Tuning a minibinder against a NeuD family sugar O-acyltransferase

The surface this binder covers runs from the target's N-terminal strand, across a second exposed strand, to a patch of largely nonpolar loops. The target is sialic acid O-acetyltransferase, a NeuD family sugar O-acyltransferase from Eubacteriales, and the sequence used may be just one domain of it.

Target sequence: MKTEKTVVGCVDFAINHKGEFDVIIAVGNAFIRKQIQEKYERAGVNLVTLVHPEGILSDETVRIGKGTVIMAGAVIQSGVEIGDGVIVNTLASVDHGCKLDDYAHISVGSHLAGNVKVGKSTWVGAGAIICNNVSVSDDVVIGAGAVVVKDIVEKGTYTGIPARKIK

Starting binder, 66 residues: MRVPQYEGPLRAVYIPRREFRRLLRDPRLGREARAFILEQVQELLQPPVTDAERAEFVRETFRPPR

Here is the predicted structure of the unmutated complex.
Amino acid sequence: MKTEKTVVGCVDFAINHKGEFDVIIAVGNAFIRKQIQEKYERAGVNLVTLVHPEGILSDETVRIGKGTVIMAGAVIQSGVEIGDGVIVNTLASVDHGCKLDDYAHISVGSHLAGNVKVGKSTWVGAGAIICNNVSVSDDVVIGAGAVVVKDIVEKGTYTGIPARKIK
Amino acid sequence: MRVPQYEGPLRAVYIPRREFRRLLRDPRLGREARAFILEQVQELLQPPVTDAERAEFVRETFRPPR
């Protein structure tokens, strides 16, 4: 298979070429990713979800929105619901029944136990662990390597073992 | 397959719809195409490495359309 990368010059490229391309927004910042995806959707641009061939979806019960990426080695278990513009990054795992709301980012090597809820635009840091049945509100940042053992209801940044709000 | 991507601060991968759908009909080529596209996404997700690059990233990402 012959493939090559092509550099294009402006945000309006996809809008001016609707029907020719499907789009994935590759911006880590959730606020920015949301704004661009919503702009494209309003203009009729097709945002697509893609799963790496080394990513694992446990079965057909997994539901995934538009513009979401499931990266290499990520594992998504049964009953998981994933929204729009979500990033489930390399080697992350999402256990049974979790719900990931729009524009969440499940960073590299992070692990969500069963029935975890992650709110909109929340960033789960690299190598972080969220214990079973924990609910994390919208607009939260969980620091790398943190272990979240109880619900997080206030937006802010949480880190450590166990995770505590630092700002 | 030529996969356009915007290498400025708006980091997006543009998938040629017709060609990609054709590749997906062959399991081996489809697997290779999906891996290639997500490799491009991974590269674009890398953070800027210098203060100047970070500043450029922020400015271009929020630049209004002309």

The binder's first strand pairs with the target's backbone from K2 to V8, its second strand pairs along target D22 to A26, and its second helix lies across target L50, P53, M71 and I87. Every structure here is a model, and every effect on binding comes from a calculation on the interface, with no experiment behind it. Mutations always refer to the binder. Each trial is made on, and compared with, the current lead, which at first is the starting design.

1. The first trial, A12Y/I15H, changes the binder's second strand. A12 only grazes target V23 to A26, while I15 makes a backbone hydrogen bond to target D22 and rests against D22 and I24. The pair brings a large predicted loss, and the variant cannot be placed on the target with confidence. Tyrosine may crowd the paired strands, or histidine may cover I24 poorly, but the two effects cannot be separated.

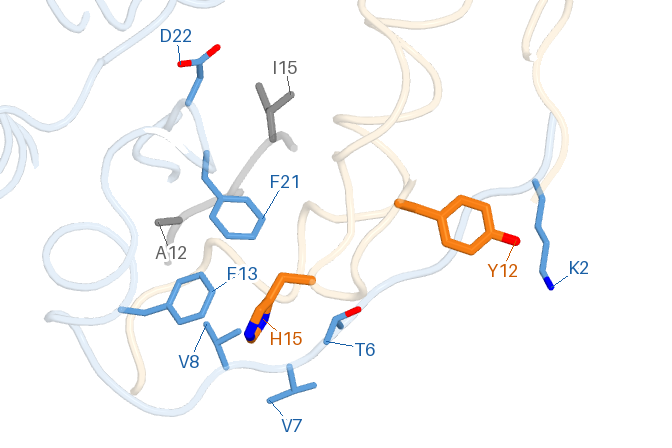
A12Y/I15H with target residues including V8, F13, F21 and D22; in the close-ups, old side chains are gray, new ones orange and target residues blue. Here and below, any dashes link polar atoms that lie close in one sampled model; some don't hold up in repeat predictions, and the text doesn't count them.

2. L38Y alters a leucine of the second helix that nestles among target L50, V51, H52, V69 and M71. This is predicted to weaken binding severely, and no reliable pose emerges. A leucine so closely surrounded by mostly nonpolar groups probably leaves too little room for a long, rigid ring tipped with a hydroxyl.

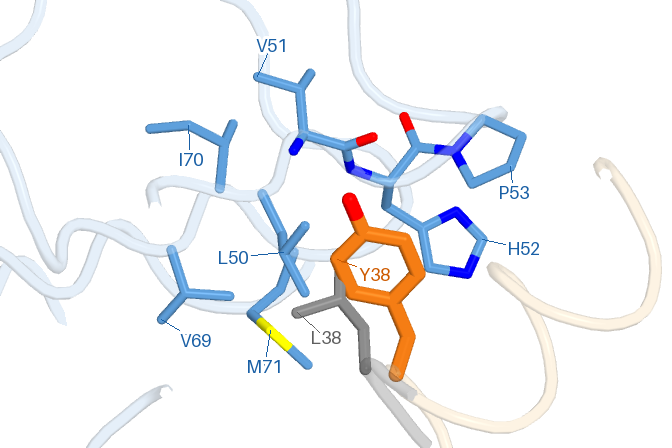
L38Y with target L50, V51, H52, V69 and M71.

3. L29Y replaces a residue of the same helix that just brushes target M1. The mutation is expected to hurt badly. Y29 makes no consistent target contact and the binder shifts: its R34 leaves target P53, while its F57, T61 and F62 reach target V27, I36 and Q35. The small contact lost hardly explains this, so the leucine may matter for the binder's own fold.

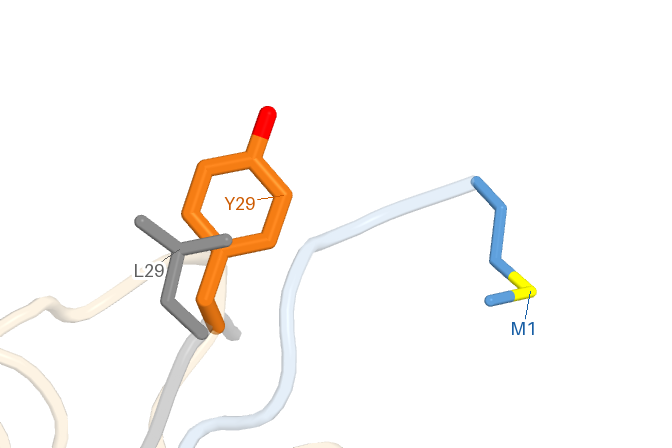
L29Y with target M1.

4. I15P/F20H changes the strand residue that meets target D22 and I24, along with a phenylalanine of the first helix that leans on target L50. Binding is predicted to be greatly impaired, with no dependable pose. Proline lacks the backbone NH used in strand pairing, and histidine is a more polar partner for leucine, so either could be responsible.

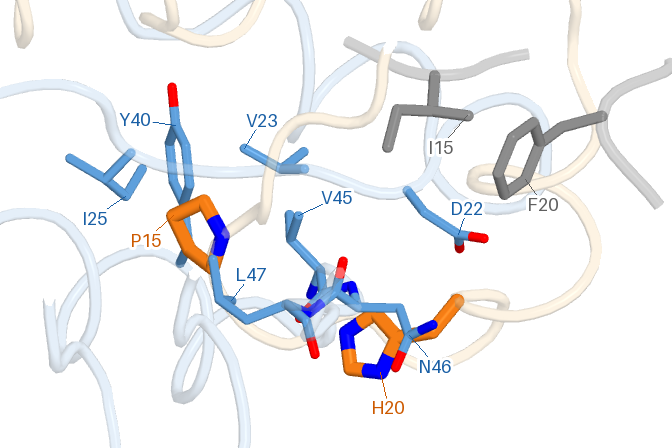
I15P/F20H with target residues including D22, V23, I25 and Y40.

5. Q5D acts on the first strand, where glutamine lies against target K5 and forms backbone hydrogen bonds with T6 and V8. Predicted binding is about the same, and the starting design remains the current lead. Despite the nearby lysine, D5 finds no lasting partner. The pose moves and binder Y6 picks up target I32, which may offset the loss.

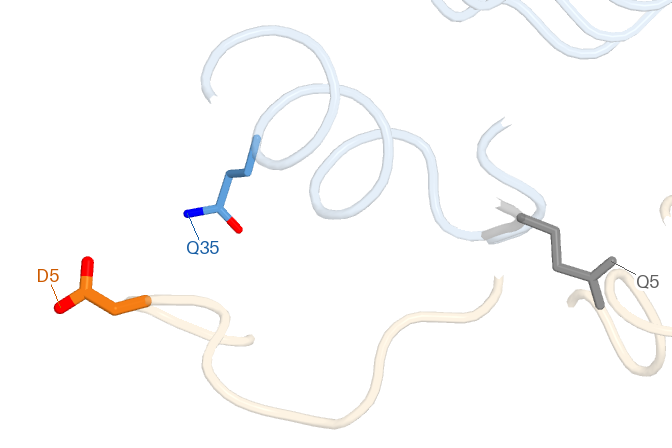
Q5D with target Q35.

6. In E7K/P16F, the glutamate forms a salt bridge with target K5 and the proline sits against target F21. The result is a large predicted loss. K7 has no stable contact, and the second strand slips by one residue: F16 now bonds to the backbone of target D22 and touches I24 and V48, while the bonds to target I24 and A26 pass from binder V13 and R11 to Y14 and A12. Proline may help set the strand's register, although the charge reversal could also contribute.

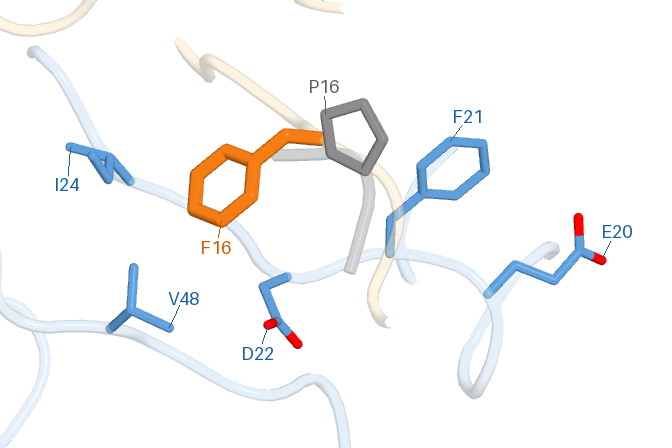
P16F with target F21, D22, I24 and V48.

7. R2L/F20D replaces the arginine that forms a salt bridge with target E4 and the phenylalanine that covers target L50. Together they are expected to hurt greatly, and the model settles on no trustworthy pose. A charged aspartate beside L50 is a plausible cause, but the missing salt bridge may share the blame.

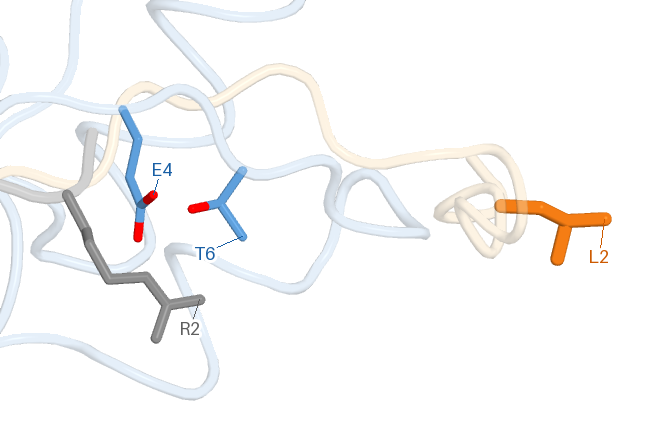
R2L with target E4 and T6.

8. Q5I returns to the glutamine that lies along target K5 and pairs with T6 and V8. It is predicted to strengthen binding and becomes the current lead. I5 keeps the contact with K5 and the backbone bond to T6, and farther away binder Q42 gains a hydrogen bond to target N89. Isoleucine branches at its beta carbon, which favors strand geometry, and it probably suits the hydrocarbon stem of the lysine.

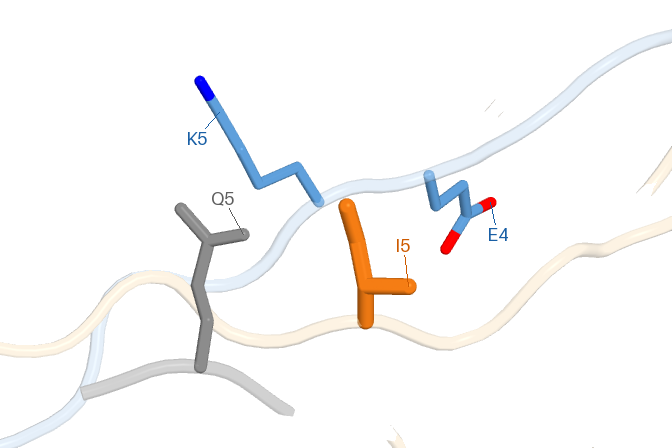
Q5I with target E4 and K5.

9. P4A changes a proline that, in the current lead, makes only glancing contact with target E4. Predicted binding hardly changes, so the proline stays. A4 touches target F13 in a shifted pose. The binder's first three residues gain contacts around target E4 and K5, while its R11, R17 and Q42 lose others, and the exchanges seem to cancel.

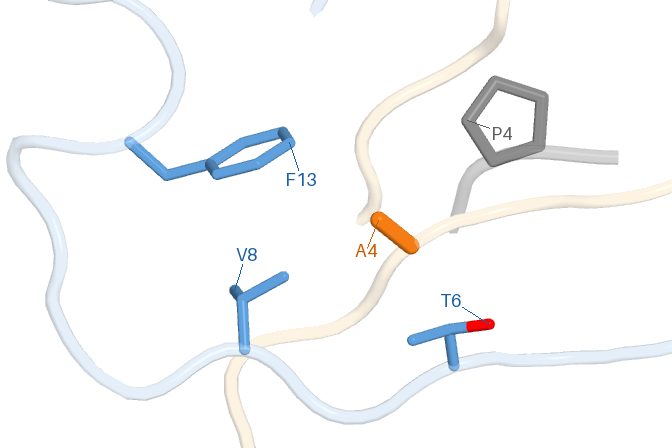
P4A with target T6, V8 and F13.

10. L45F enlarges a residue of the second helix that sits against target A26, V27 and I87. This is predicted to impair binding. F45 keeps those neighbors and adds target V69, so the contacts alone do not explain the loss. The flat ring may simply fit this aliphatic patch less comfortably than leucine does.

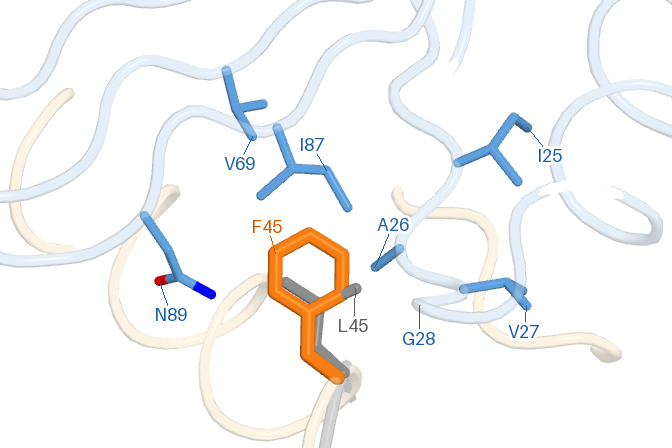
L45F with target A26, V27, V69 and I87.

11. I5V shortens the isoleucine that touches target K5 and bonds to the backbone of T6. There is no clear predicted gain or loss, and isoleucine is retained. V5 lies against target K5 and V7 and pairs with T6 and V8. That valine does about as well supports the idea that beta branching matters here more than length.

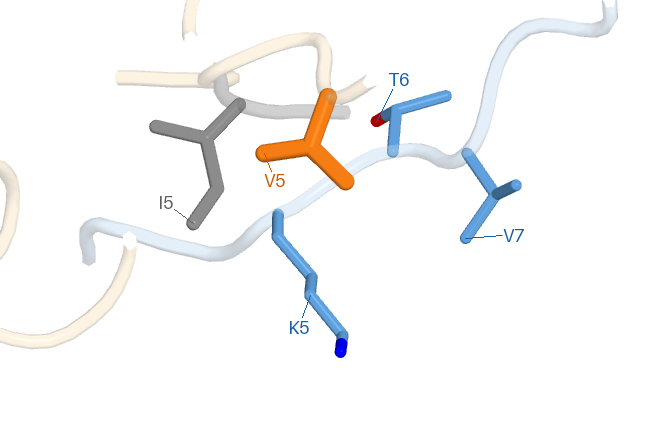
I5V with target K5, T6 and V7.

12. M1L/V3I changes binder residues that, in the current lead, rest on target M1 and T3 respectively. The pair leaves predicted binding essentially level and is not kept. L1 forms backbone bonds with target K2 and E4, and I3 with E4 and T6, while binder R11, R17 and V41 lose contacts elsewhere. Such pairing uses the main chain, which may be why similar side chains are tolerated.

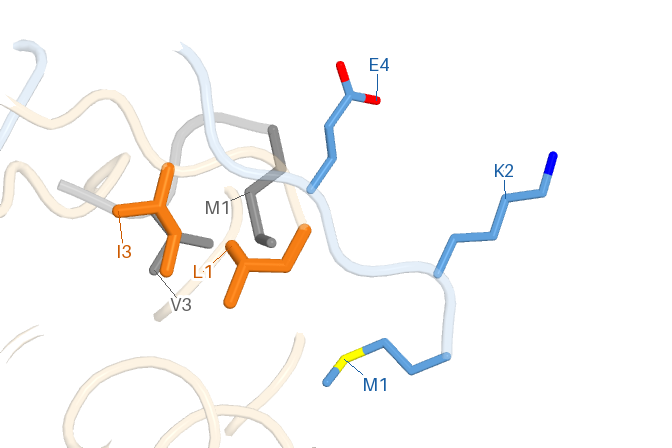
M1L/V3I with target M1, K2 and E4.

13. M1F/Y6N replaces the methionine touching target M1 and the tyrosine lying on target T6, V8 and F21. The combination is expected to help, and it joins Q5I in the current lead. F1 pairs with the backbone of target K2 and E4, N6 only skims V8 to V11, and binder P4 settles against target F13 and F21. Removing the tyrosine may let the strand seat better, but neither mutation is tested alone. Similar contacts appear in trial 12 without a gain, so they are an incomplete explanation.

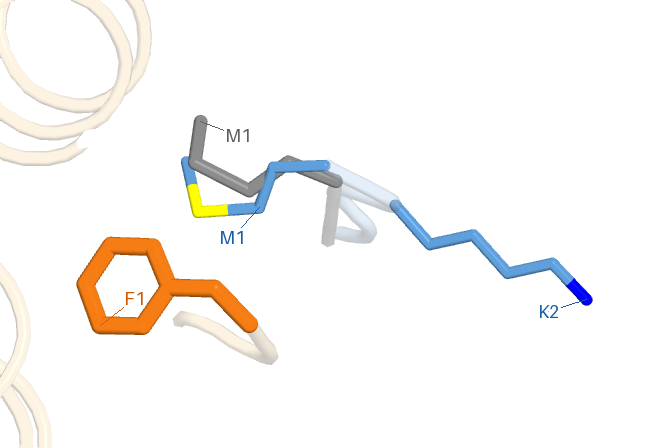
M1F with target M1 and K2.

14. I15G/R63Y combines a change at the isoleucine on target D22 and I24 with one at a loop arginine that has no regular target contact. Binding is predicted to weaken sharply, and the pose becomes uncertain. Glycine removes the side chain covering I24 and makes the strand more flexible. That is the likelier cause, since every variant that replaces I15 fares badly, though each carries a second mutation.

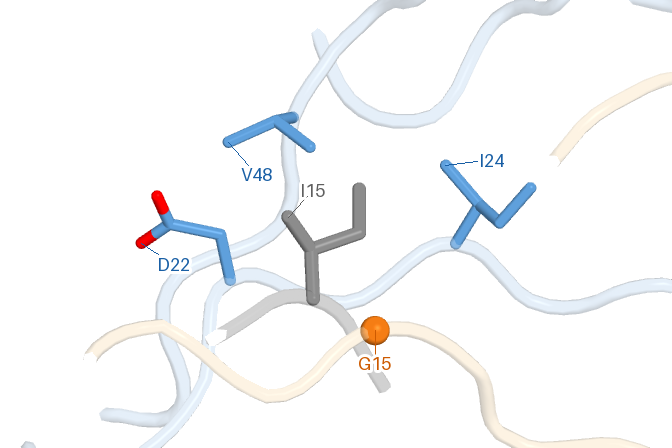
I15G with target D22, I24 and V48.

15. Q40D puts an acid in the second helix, where glutamine rests against target K5. The outcome is a predicted loss. D40 does form a salt bridge with K5, but binder L29, F36 and Q42 lose their contacts with target M1, E4 and N89 respectively. Aspartate is short and a poor helix former, and an exposed salt bridge may not repay that cost.

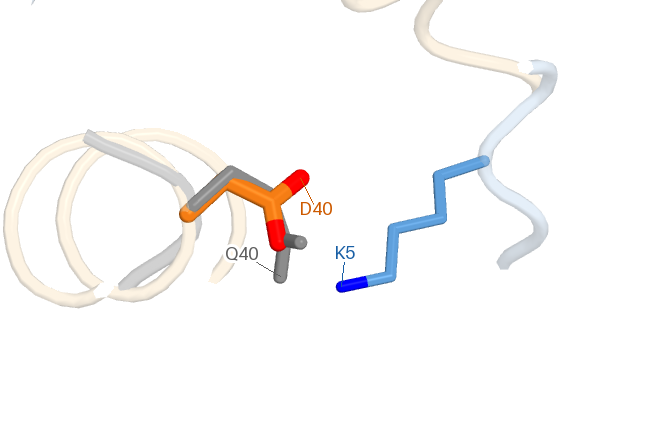
Q40D with target K5.

16. F1L/E7N alters the phenylalanine paired with target K2 and E4 and the glutamate that now touches target V7. Predicted binding is much as before, and the current lead stands. L1 makes the same backbone bonds and N7 still touches V7. Neither the ring at position 1 nor the charge at position 7 appears essential in this design.

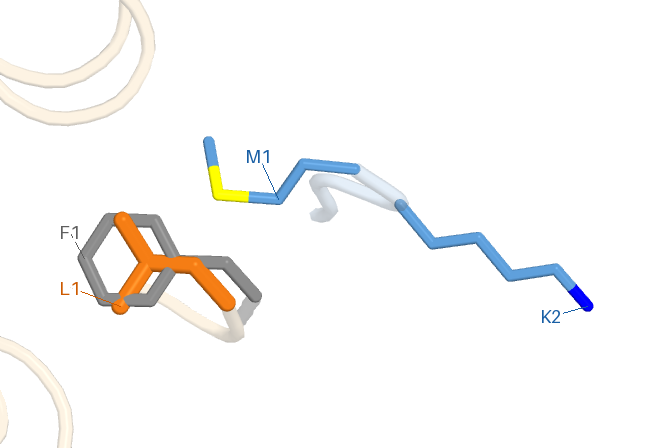
F1L with target M1 and K2.

17. A35F/E60Q changes an alanine facing target P53 and a glutamate of the third helix with no persistent target contact. The predicted effect is neutral, and neither is adopted. F35 reaches target H52 as well as P53, Q60 stays off the interface, and binder Q42 loses its bond to target N89. There seems to be room for a ring at position 35, with no evident reward.

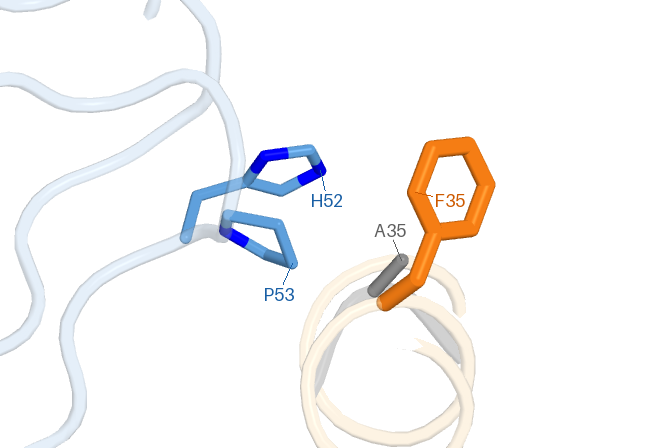
A35F with target H52 and P53.

18. L38Q puts a polar side chain of similar size in place of the leucine among target L50, V51, H52, V69 and M71. It is expected to hurt. Q38 hydrogen bonds to the backbone of target L50 and I70 and still touches L50 and H52, but no longer packs against V51, V69 or M71. The new bonds probably cannot compensate for burying an amide and giving up nonpolar contact. With L38Y, this suggests the pocket selects for both shape and hydrophobicity.

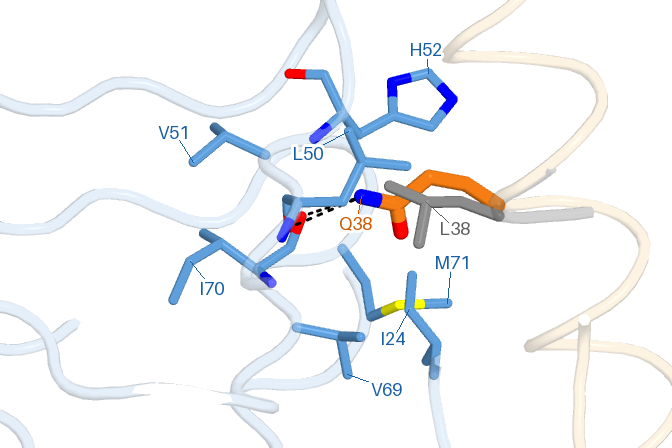
L38Q with target L50, H52, V69, I70 and M71.

The best design overall comes from trial 13 and carries M1F/Q5I/Y6N. Its modelled interface is a confident one, and it shows a large predicted gain over the start.

Final sequence: FRVPINEGPLRAVYIPRREFRRLLRDPRLGREARAFILEQVQELLQPPVTDAERAEFVRETFRPPR

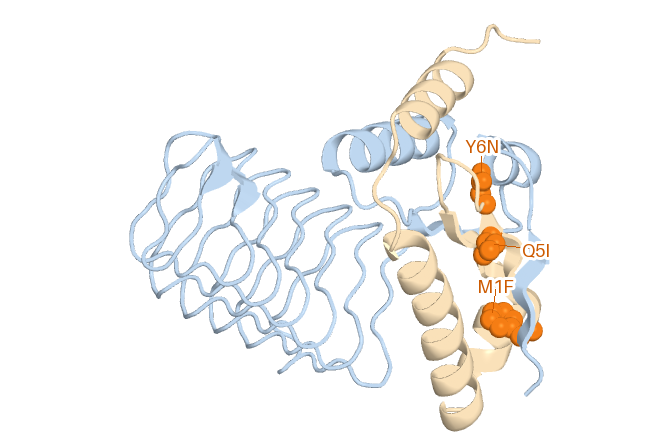
The final complex, with the target in pale blue, the binder in pale orange and the side chains that differ from the start as orange spheres.

The predictions favor a binder that pairs with both target strands. Along target K2 to V8, they favor a beta-branched isoleucine or valine at binder position 5. Position 1 appears to accept phenylalanine or leucine, and asparagine at position 6 belongs to the best design without being separately credited. Along target D22 to A26, they favor keeping binder I15 over I24 and P16 against F21, though the evidence comes from paired mutations. Binder Y14, set among target V8, F13, A14, F21 and V23, and R17, with its salt bridge to target D22, also carry the modelled interface but are untested.

On the nonpolar loops, the predictions favor leucine at binder position 38, against target L50, V69 and M71, and at position 45, against target A26, V27 and I87. They also support keeping binder L29 and, less directly, F20 over target L50. They argue against aromatic rings in place of these leucines, polar groups on the nonpolar patch, glycine or proline at position 15, and aspartate at position 40, even where the change adds a contact, hydrogen bond or salt bridge.